Designing a nanobody against inorganic triphosphatase

The target is inorganic triphosphatase from Enterobacterales, or possibly one domain of it. Its binding site spans several strands, nearby loops and a short stretch of helix.

Target sequence: MRQLEIELKLSVRPEAIKRIREKIICFRYTHFSLHKLSNIYFETVDHQLRRWDMGLRIRGCDGRYEMTIKTAGKVIGGLHQRPEYNVEINKLELNLLAFSREIWLKNTNIARLQSQLTTLFYTDFSREKWIVTYQGSEIKIVLYQGSIYAGARKKPIMEIELELKKGTLIELLEFVNIEGLRLANKSKAERGYSLVQHSDYDYIDTIYFLPHCNWHTMPIEQGLN

Starting nanobody: QVQLQESGGGLVQAGGSLRLSCAASGRTFSIYAMGWFRQAPGKEREFVAAIDGGNGDTYDADSVKGRFAISRDNAKNTVYLQMNSLKPEDTAVYYCAAGLVLRPRGKGFEDYYWGQGTQVTVSS

In silico complex, binder last:
Amino acid sequence: MRQLEIELKLSVRPEAIKRIREKIICFRYTHFSLHKLSNIYFETVDHQLRRWDMGLRIRGCDGRYEMTIKTAGKVIGGLHQRPEYNVEINKLELNLLAFSREIWLKNTNIARLQSQLTTLFYTDFSREKWIVTYQGSEIKIVLYQGSIYAGARKKPIMEIELELKKGTLIELLEFVNIEGLRLANKSKAERGYSLVQHSDYDYIDTIYFLPHCNWHTMPIEQGLN
Amino acid sequence: QVQLQESGGGLVQAGGSLRLSCAASGRTFSIYAMGWFRQAPGKEREFVAAIDGGNGDTYDADSVKGRFAISRDNAKNTVYLQMNSLKPEDTAVYYCAAGLVLRPRGKGFEDYYWGQGTQVTVSS
């Protein structure tokens, strides 16, 4: 059976953290270790990566570093993908030549692009995961807590993502009925860019209100994360 | 492969001023955050001030806010720490550091380049 994965992104008030944990332990669950992640995002002064719809970061986790480029996405056969290219690095330095040549436009001077890159914003957060069985549905839950920094400006990260691995959207929506949650639709990268530009970021409803429907073909969220 | 050289330390009376310099050599100076840490005898090395790469935003420790100012000259590959209204508790070895992000930010990225340090002594 082919089934689209349904994902909700929600902002979380601090008091809701306890309620989320309490709800999870009411059901059969698997808990995964909490990981602390740090990210540095890069751009040129004239926003060349943004014009190419590309995002560049280095992620640090448990003493390991990984460079990531996300490129412009395409929709193919009902799948929508923003290709993500990852390269593990041993030293905390950019090296764009470590990426496959195919990610770059044919005329790109990679060495020159790299010389024009600067740090743009940073994120520090913990990521904690569960898989919960709720009334026959299997729900993956990811809790993010931390901060986005851009210059002297700082914004909190306090978000939960829920992914329906198996089962129905109705059960997912029943599970997330927890006081202190609000819908969110922007990626951490988008929120970082907004913070750099002195723009307030918006949380926009990413849930489609479809009370009686087969969810095999309905995407809920597309974004750079 | 960034090499950092501090200068400008010395002995100064309380209430006085000093200006520290940190000259960087190597490629890609403008991408690095640059900053200062200090270590007093018997204490742990602590953050003082930093200036980010990119747009050059600054941040500093509360203990030096309003008294110290960090600045950057990309043409000379040099970062400066102007220290005013010095107090005896500012006495320490001051270290220049470079990294893509400096504490208190980027807690998983503490792989910095360090200078050798310059002594600052503030007498009563």

All structures and outcomes here are computed predictions, with no experimental testing behind them. Numbering is sequential along each chain, and every swap is in the binder.

Step 1. Problem: What do Gly53Asp and Gly108Tyr do to the starting design? Solution: Predicted binding is much weaker. Binder Gly53 has no steady contact, while the backbone of Gly108 in CDR3 hydrogen-bonds to target Ser38. The variant cannot be placed reliably, perhaps because one loop needs glycine's small size or flexibility.

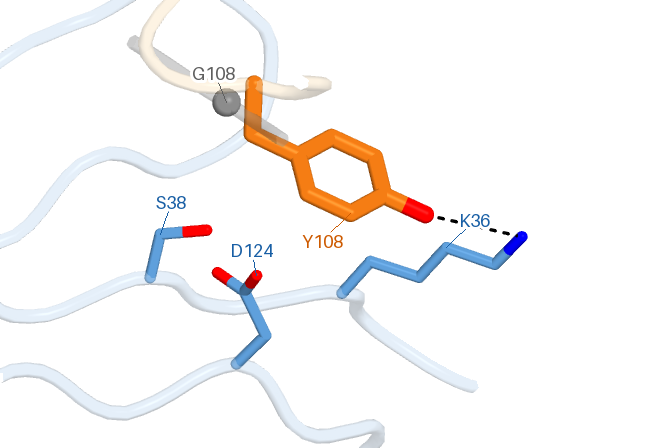
Gly108Tyr is shown with the old residue gray, the new one orange, and target Lys36, Ser38 and Asp124 blue. These views use one predicted model apiece and draw its polar contacts as dashes; the text counts only contacts that most of the models share.

Step 2. Problem: How does the starting design respond to Tyr59Phe and Leu100Tyr? Solution: The pair is predicted to boost binding and is kept. In CDR3, Tyr100 retains leucine's contacts with target Ile40 and Leu92, adds Phe42, Glu93 and Thr119, and hydrogen-bonds to the Leu94 backbone. A hydroxyl-tipped ring plausibly suits this largely nonpolar patch. In CDR2, Phe59 gains contact with target Gly151 and Ala152, so either swap may contribute.

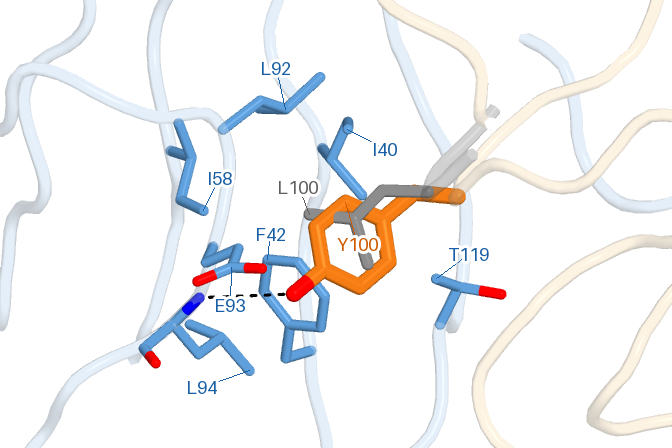
Leu100Tyr is shown with target Ile40, Phe42, Leu92 and Leu94.

Step 3. Problem: What follows from Arg27Pro and Ser30Thr? Solution: Predicted binding is about level with the best design so far, which stays in place. Before and after, these CDR1 positions offer little: 27 has no lasting contact and 30 only grazes target Thr118.

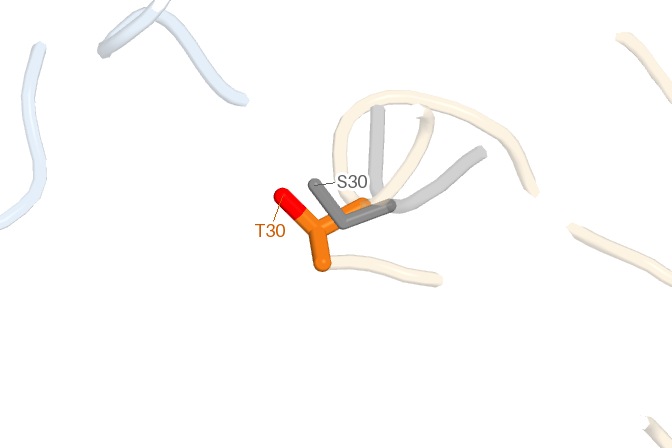
Ser30Thr is shown with no target residue near enough to draw.

Step 4. Problem: How do Tyr100Gly and Arg103Ile fare? Solution: They are predicted to diminish binding greatly, and no dependable pose emerges. Glycine removes the ring lying against target Ile40 and Phe42, and isoleucine cannot reproduce arginine's hydrogen bond to target Tyr122. Either loss could matter.

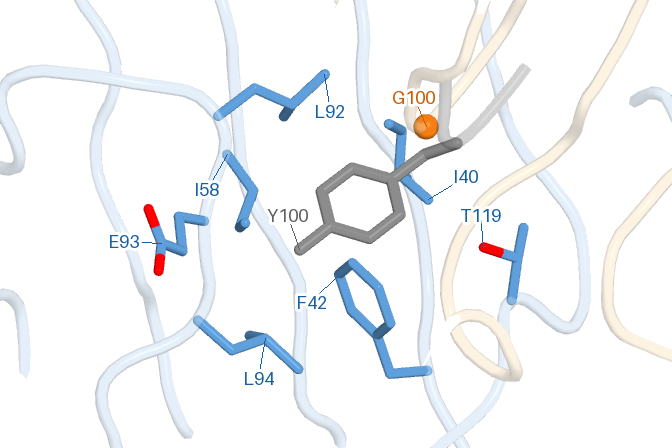
Tyr100Gly is shown with target Ile40, Phe42 and Leu92.

Step 5. Problem: What about Arg103Leu with Phe109Leu? Solution: Predicted binding hardly changes, and neither is kept. Leu103 leaves target Tyr122, and Leu109 covers less surface than phenylalanine. New bonds from binder Asp111, including a salt bridge to target Lys91, may compensate.

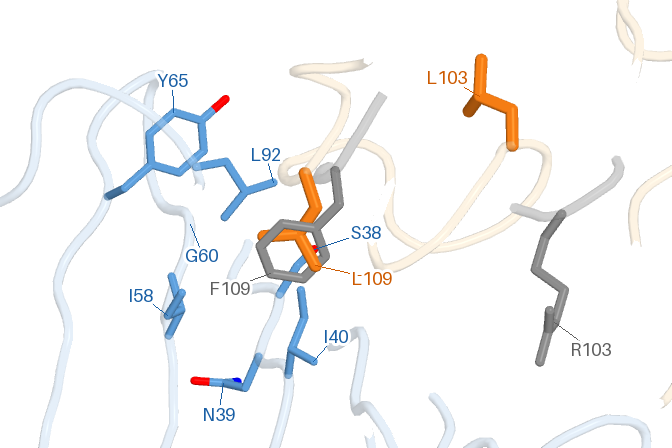
Phe109Leu and Arg103Leu are shown with target Ser38, Ile40, Tyr65 and Leu92.

Step 6. Problem: What is the effect of Phe59His and Val101Phe? Solution: The variant is expected to be a weaker binder. Phe101 keeps valine's contacts with target Ile40 and Tyr122 and adds Thr119 and Phe121. His59 keeps the same partners, but binder Asp57 loses its hydrogen bond to the target Ala152 backbone. That loss, or crowding at 101, may be responsible.

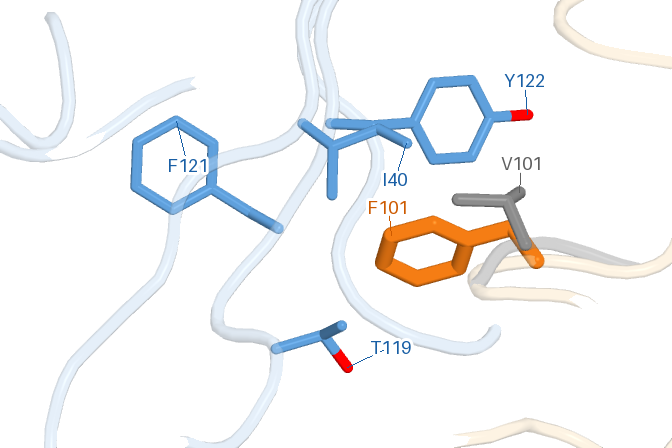
Val101Phe is shown with target Ile40, Thr119, Phe121 and Tyr122.

Step 7. Problem: What happens with Ile31Thr and Phe109Arg? Solution: Predicted binding is stronger, giving a new best design so far. Position 31 trades target Phe42, Leu117 and Thr118 for polar Ser115, while 109 gives up its broad contact around target Ile40 and Tyr65. The nanobody shifts, its Arg103 forming a salt bridge with target Asp124 and its Tyr100 backbone bonding to target Thr119. The gain may come from this repositioning.

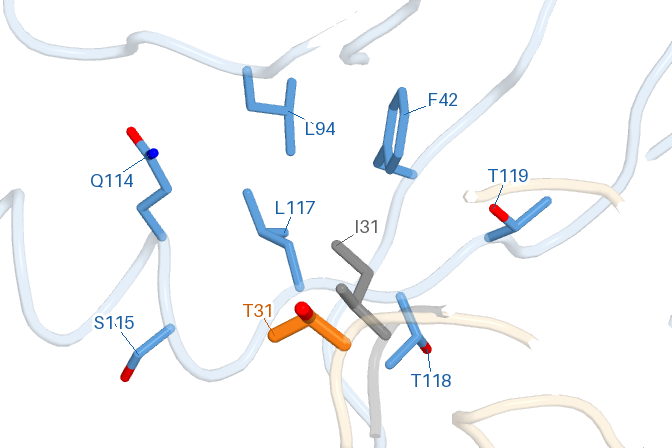
Ile31Thr is shown with target Phe42, Ser115, Leu117 and Thr118.

Step 8. Problem: How do Thr31Leu and Tyr100Leu compare? Solution: The variant is expected to be a far weaker binder. Position 31 moves from target Ser115 to Leu94, while Leu100 loses target Glu93 and Leu94, including the hydrogen bond to the latter. This pairing cannot separate the two effects.

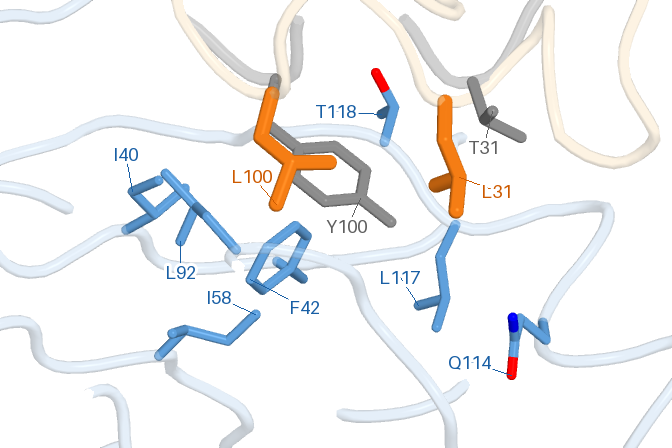
Tyr100Leu and Thr31Leu are shown with target Ile40, Phe42, Leu92 and Leu117.

Step 9. Problem: What do Leu102Ile and Gly108Asn do? Solution: Predicted binding stays much the same, so neither is adopted. These CDR3 positions have no steady target contact before or after. Binder Arg27 loses a salt bridge to target Glu93 without evident cost.

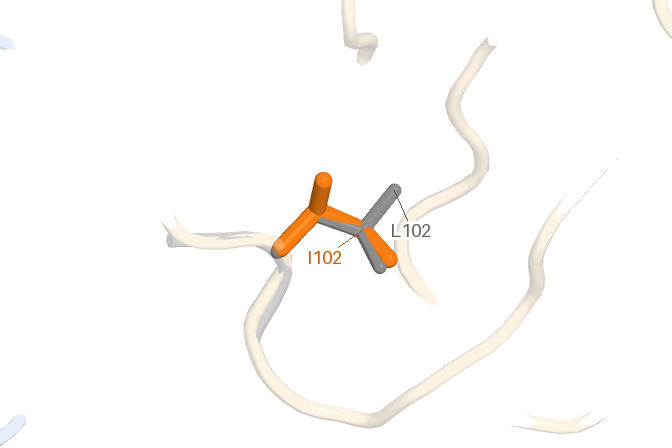
Leu102Ile is shown with no target residue within drawing range.

Step 10. Problem: What results from Asp52Tyr and Phe59Tyr? Solution: These CDR2 swaps are predicted to boost binding and are carried forward. Where aspartate has no steady partner, Tyr52 rests against target Thr119 and Gly151, perhaps because its ring reaches farther. Tyr59 touches target Gly151 as well as Ala152, and binder Asp111 gains a hydrogen bond to target Tyr65. Neither swap can take sole credit.

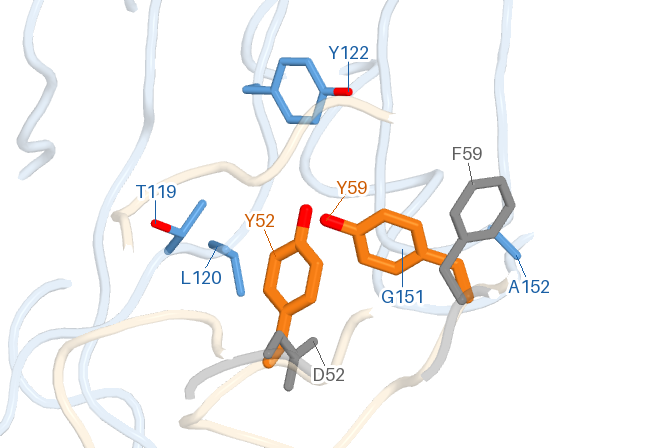
Phe59Tyr and Asp52Tyr are shown with target Thr119, Gly151 and Ala152.

Step 11. Problem: How do Thr28Gly and Tyr100Val fare? Solution: Predicted binding is weaker. Gly28 loses a faint touch on target Ser115. Val100 still meets target Ile40, Phe42 and Leu92 but misses Glu93 and Leu94; this short, branched side chain may fill the patch poorly.

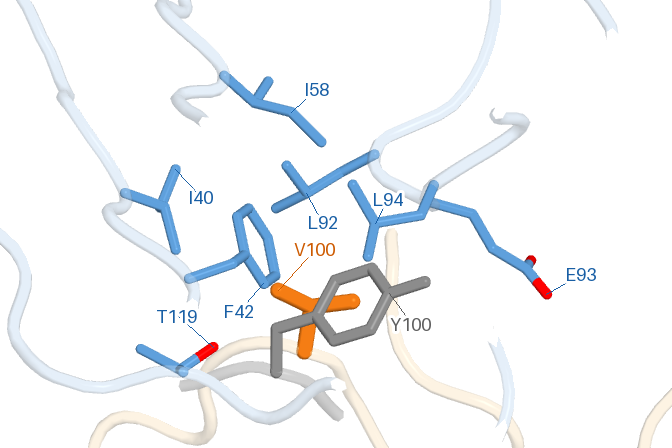
Tyr100Val is shown with target Ile40, Phe42, Glu93 and Leu94.

Step 12. Problem: What follows from Arg103Gln and Asp111Tyr? Solution: They are predicted to diminish binding sharply, leaving no trustworthy pose. Neutral glutamine cannot form the salt bridge to target Asp124, and a bulky ring replaces the aspartate bonded to target Tyr65. Either change might unseat CDR3.

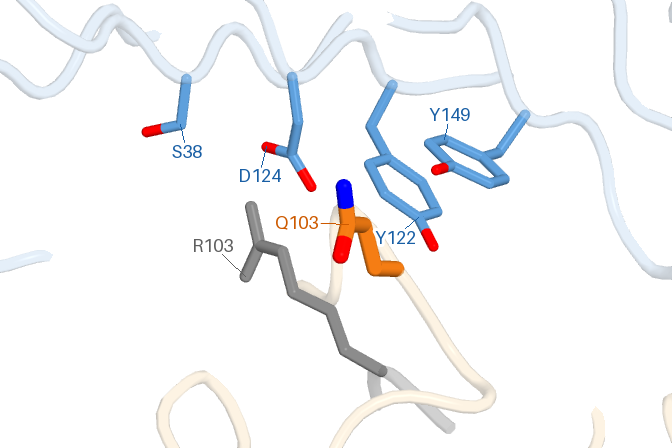
Arg103Gln is laid onto the earlier design's pose, with target Tyr122 and Asp124.

Step 13. Problem: What about Val101Leu with Arg103Phe? Solution: Predicted binding is far weaker, and the variant's placement is uncertain. Both original residues lie against target Tyr122. Leucine adds bulk there, and phenylalanine has no charge to pair with target Asp124, so either could be at fault.

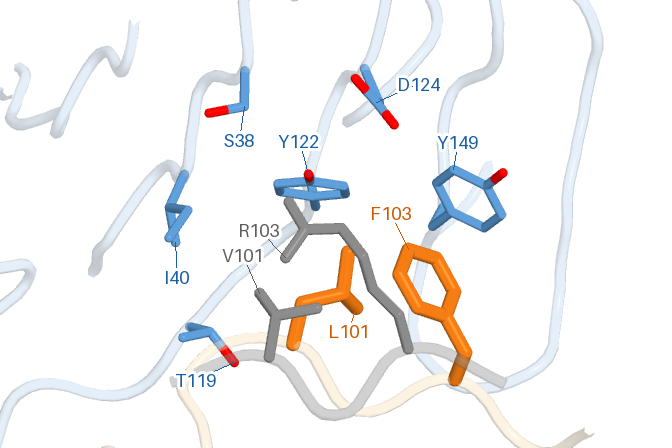
Val101Leu and Arg103Phe are shown with target Ile40, Tyr122 and Asp124.

Step 14. Problem: What happens when Tyr100Leu accompanies Arg103Phe? Solution: This variant is expected to be a much weaker binder. Leu100 loses target Ile40 and Leu94. Phe103 touches target Ser38, Ile40 and Tyr122 but forfeits the Asp124 salt bridge, suggesting that extra packing does not replace the charge pair.

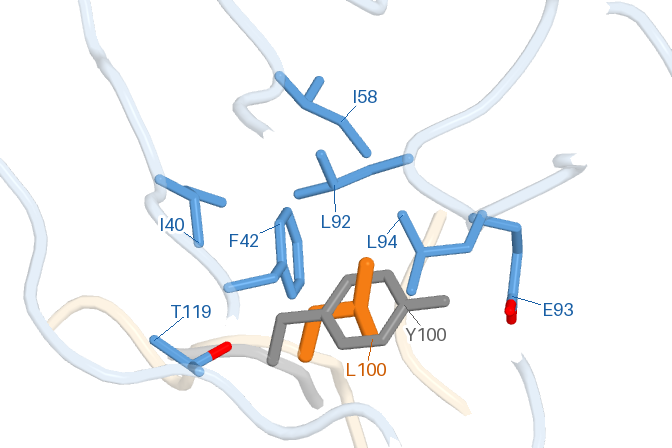
Tyr100Leu is shown with target Ile40, Phe42, Glu93 and Leu94.

Step 15. Problem: What is the effect of Ser30Asn and Tyr100Leu? Solution: Predicted binding is essentially unchanged, and neither is kept. Asn30 only skims the target. Leu100 loses target Ile40, Glu93 and Leu94 but retains Phe42, Leu92 and its backbone bond to Thr119. This apparent tolerance points toward the partner swaps as the main costs in steps 8 and 14.

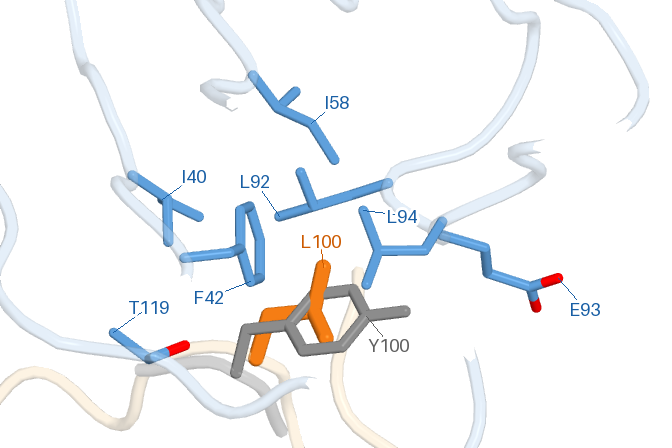
Tyr100Leu is shown with target Phe42, Leu92 and Thr119.

Step 16. Problem: How do Tyr52Thr and Tyr100Leu compare? Solution: Predicted binding roughly matches the best design so far, which is retained. Thr52 loses target Thr119 and merely brushes Gly151, while Leu100 behaves as in step 15. The contacts do not explain why these losses cost so little.

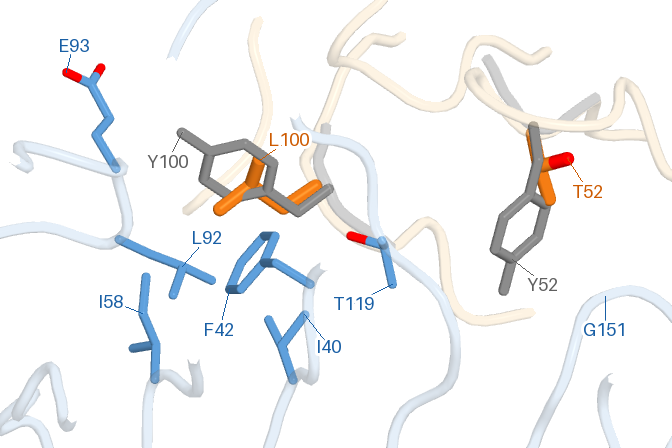
Tyr100Leu and Tyr52Thr are shown with target Phe42, Leu92, Thr119 and Gly151.

Step 17. Problem: What do Gly53Lys and Asp111Leu do? Solution: They are predicted to diminish binding greatly. Lys53 finds no steady partner where glycine grazes target Thr118. Leu111 touches target Ser38, Ile40, Tyr65 and Leu92 but lacks aspartate's hydrogen bond to Tyr65. The pose shifts and binder Tyr100 loses its backbone bond to target Thr119, which may add to the cost.

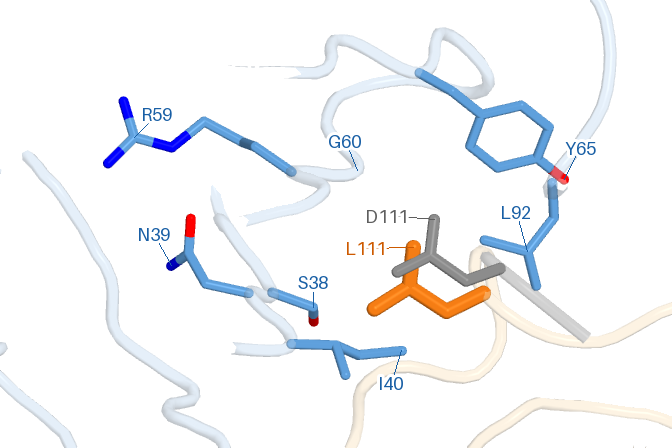
Asp111Leu is shown with the old binder laid onto the new pose, beside target Ile40, Tyr65 and Leu92.

The best design overall comes from step 10, and its predicted binding is far stronger than at the start. It carries Ile31Thr, Asp52Tyr, Leu100Tyr and Phe109Arg, with position 59 back to tyrosine.

Final nanobody: QVQLQESGGGLVQAGGSLRLSCAASGRTFSTYAMGWFRQAPGKEREFVAAIYGGNGDTYDADSVKGRFAISRDNAKNTVYLQMNSLKPEDTAVYYCAAGYVLRPRGKGREDYYWGQGTQVTVSS

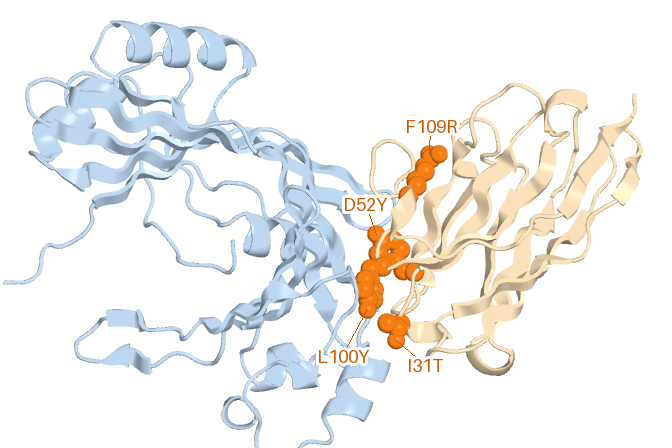
The final complex shows the target in pale blue and the binder in pale orange, with side chains changed from the start as orange spheres.

The predictions favor a binder anchored by CDR3. In the confidently modelled final interface, binder Tyr100 covers target Ile40, Phe42 and Leu92 and bonds to the Leu94 backbone. Leucine can be tolerated there, whereas variants with valine or glycine fare worse. The predictions also favor compact, nonpolar Val101 against target Ile40 and Tyr122, positive Arg103 opposite target Asp124, and Asp111 as a hydrogen-bond partner for target Tyr65.

Around this core, small, polar Thr31 bonds to the target Ser115 backbone, binder tyrosines 52 and 59 lie against target Gly151, and binder Asp57 pairs with target Arg153. Binder Lys107 remains near the like charge of target Lys36, a possible liability. Since all swaps come in pairs, single-position lessons are inferences, but in this pose the predictions argue against removing the charges at binder positions 103 and 111 or adding bulk at 31, 53 and 101.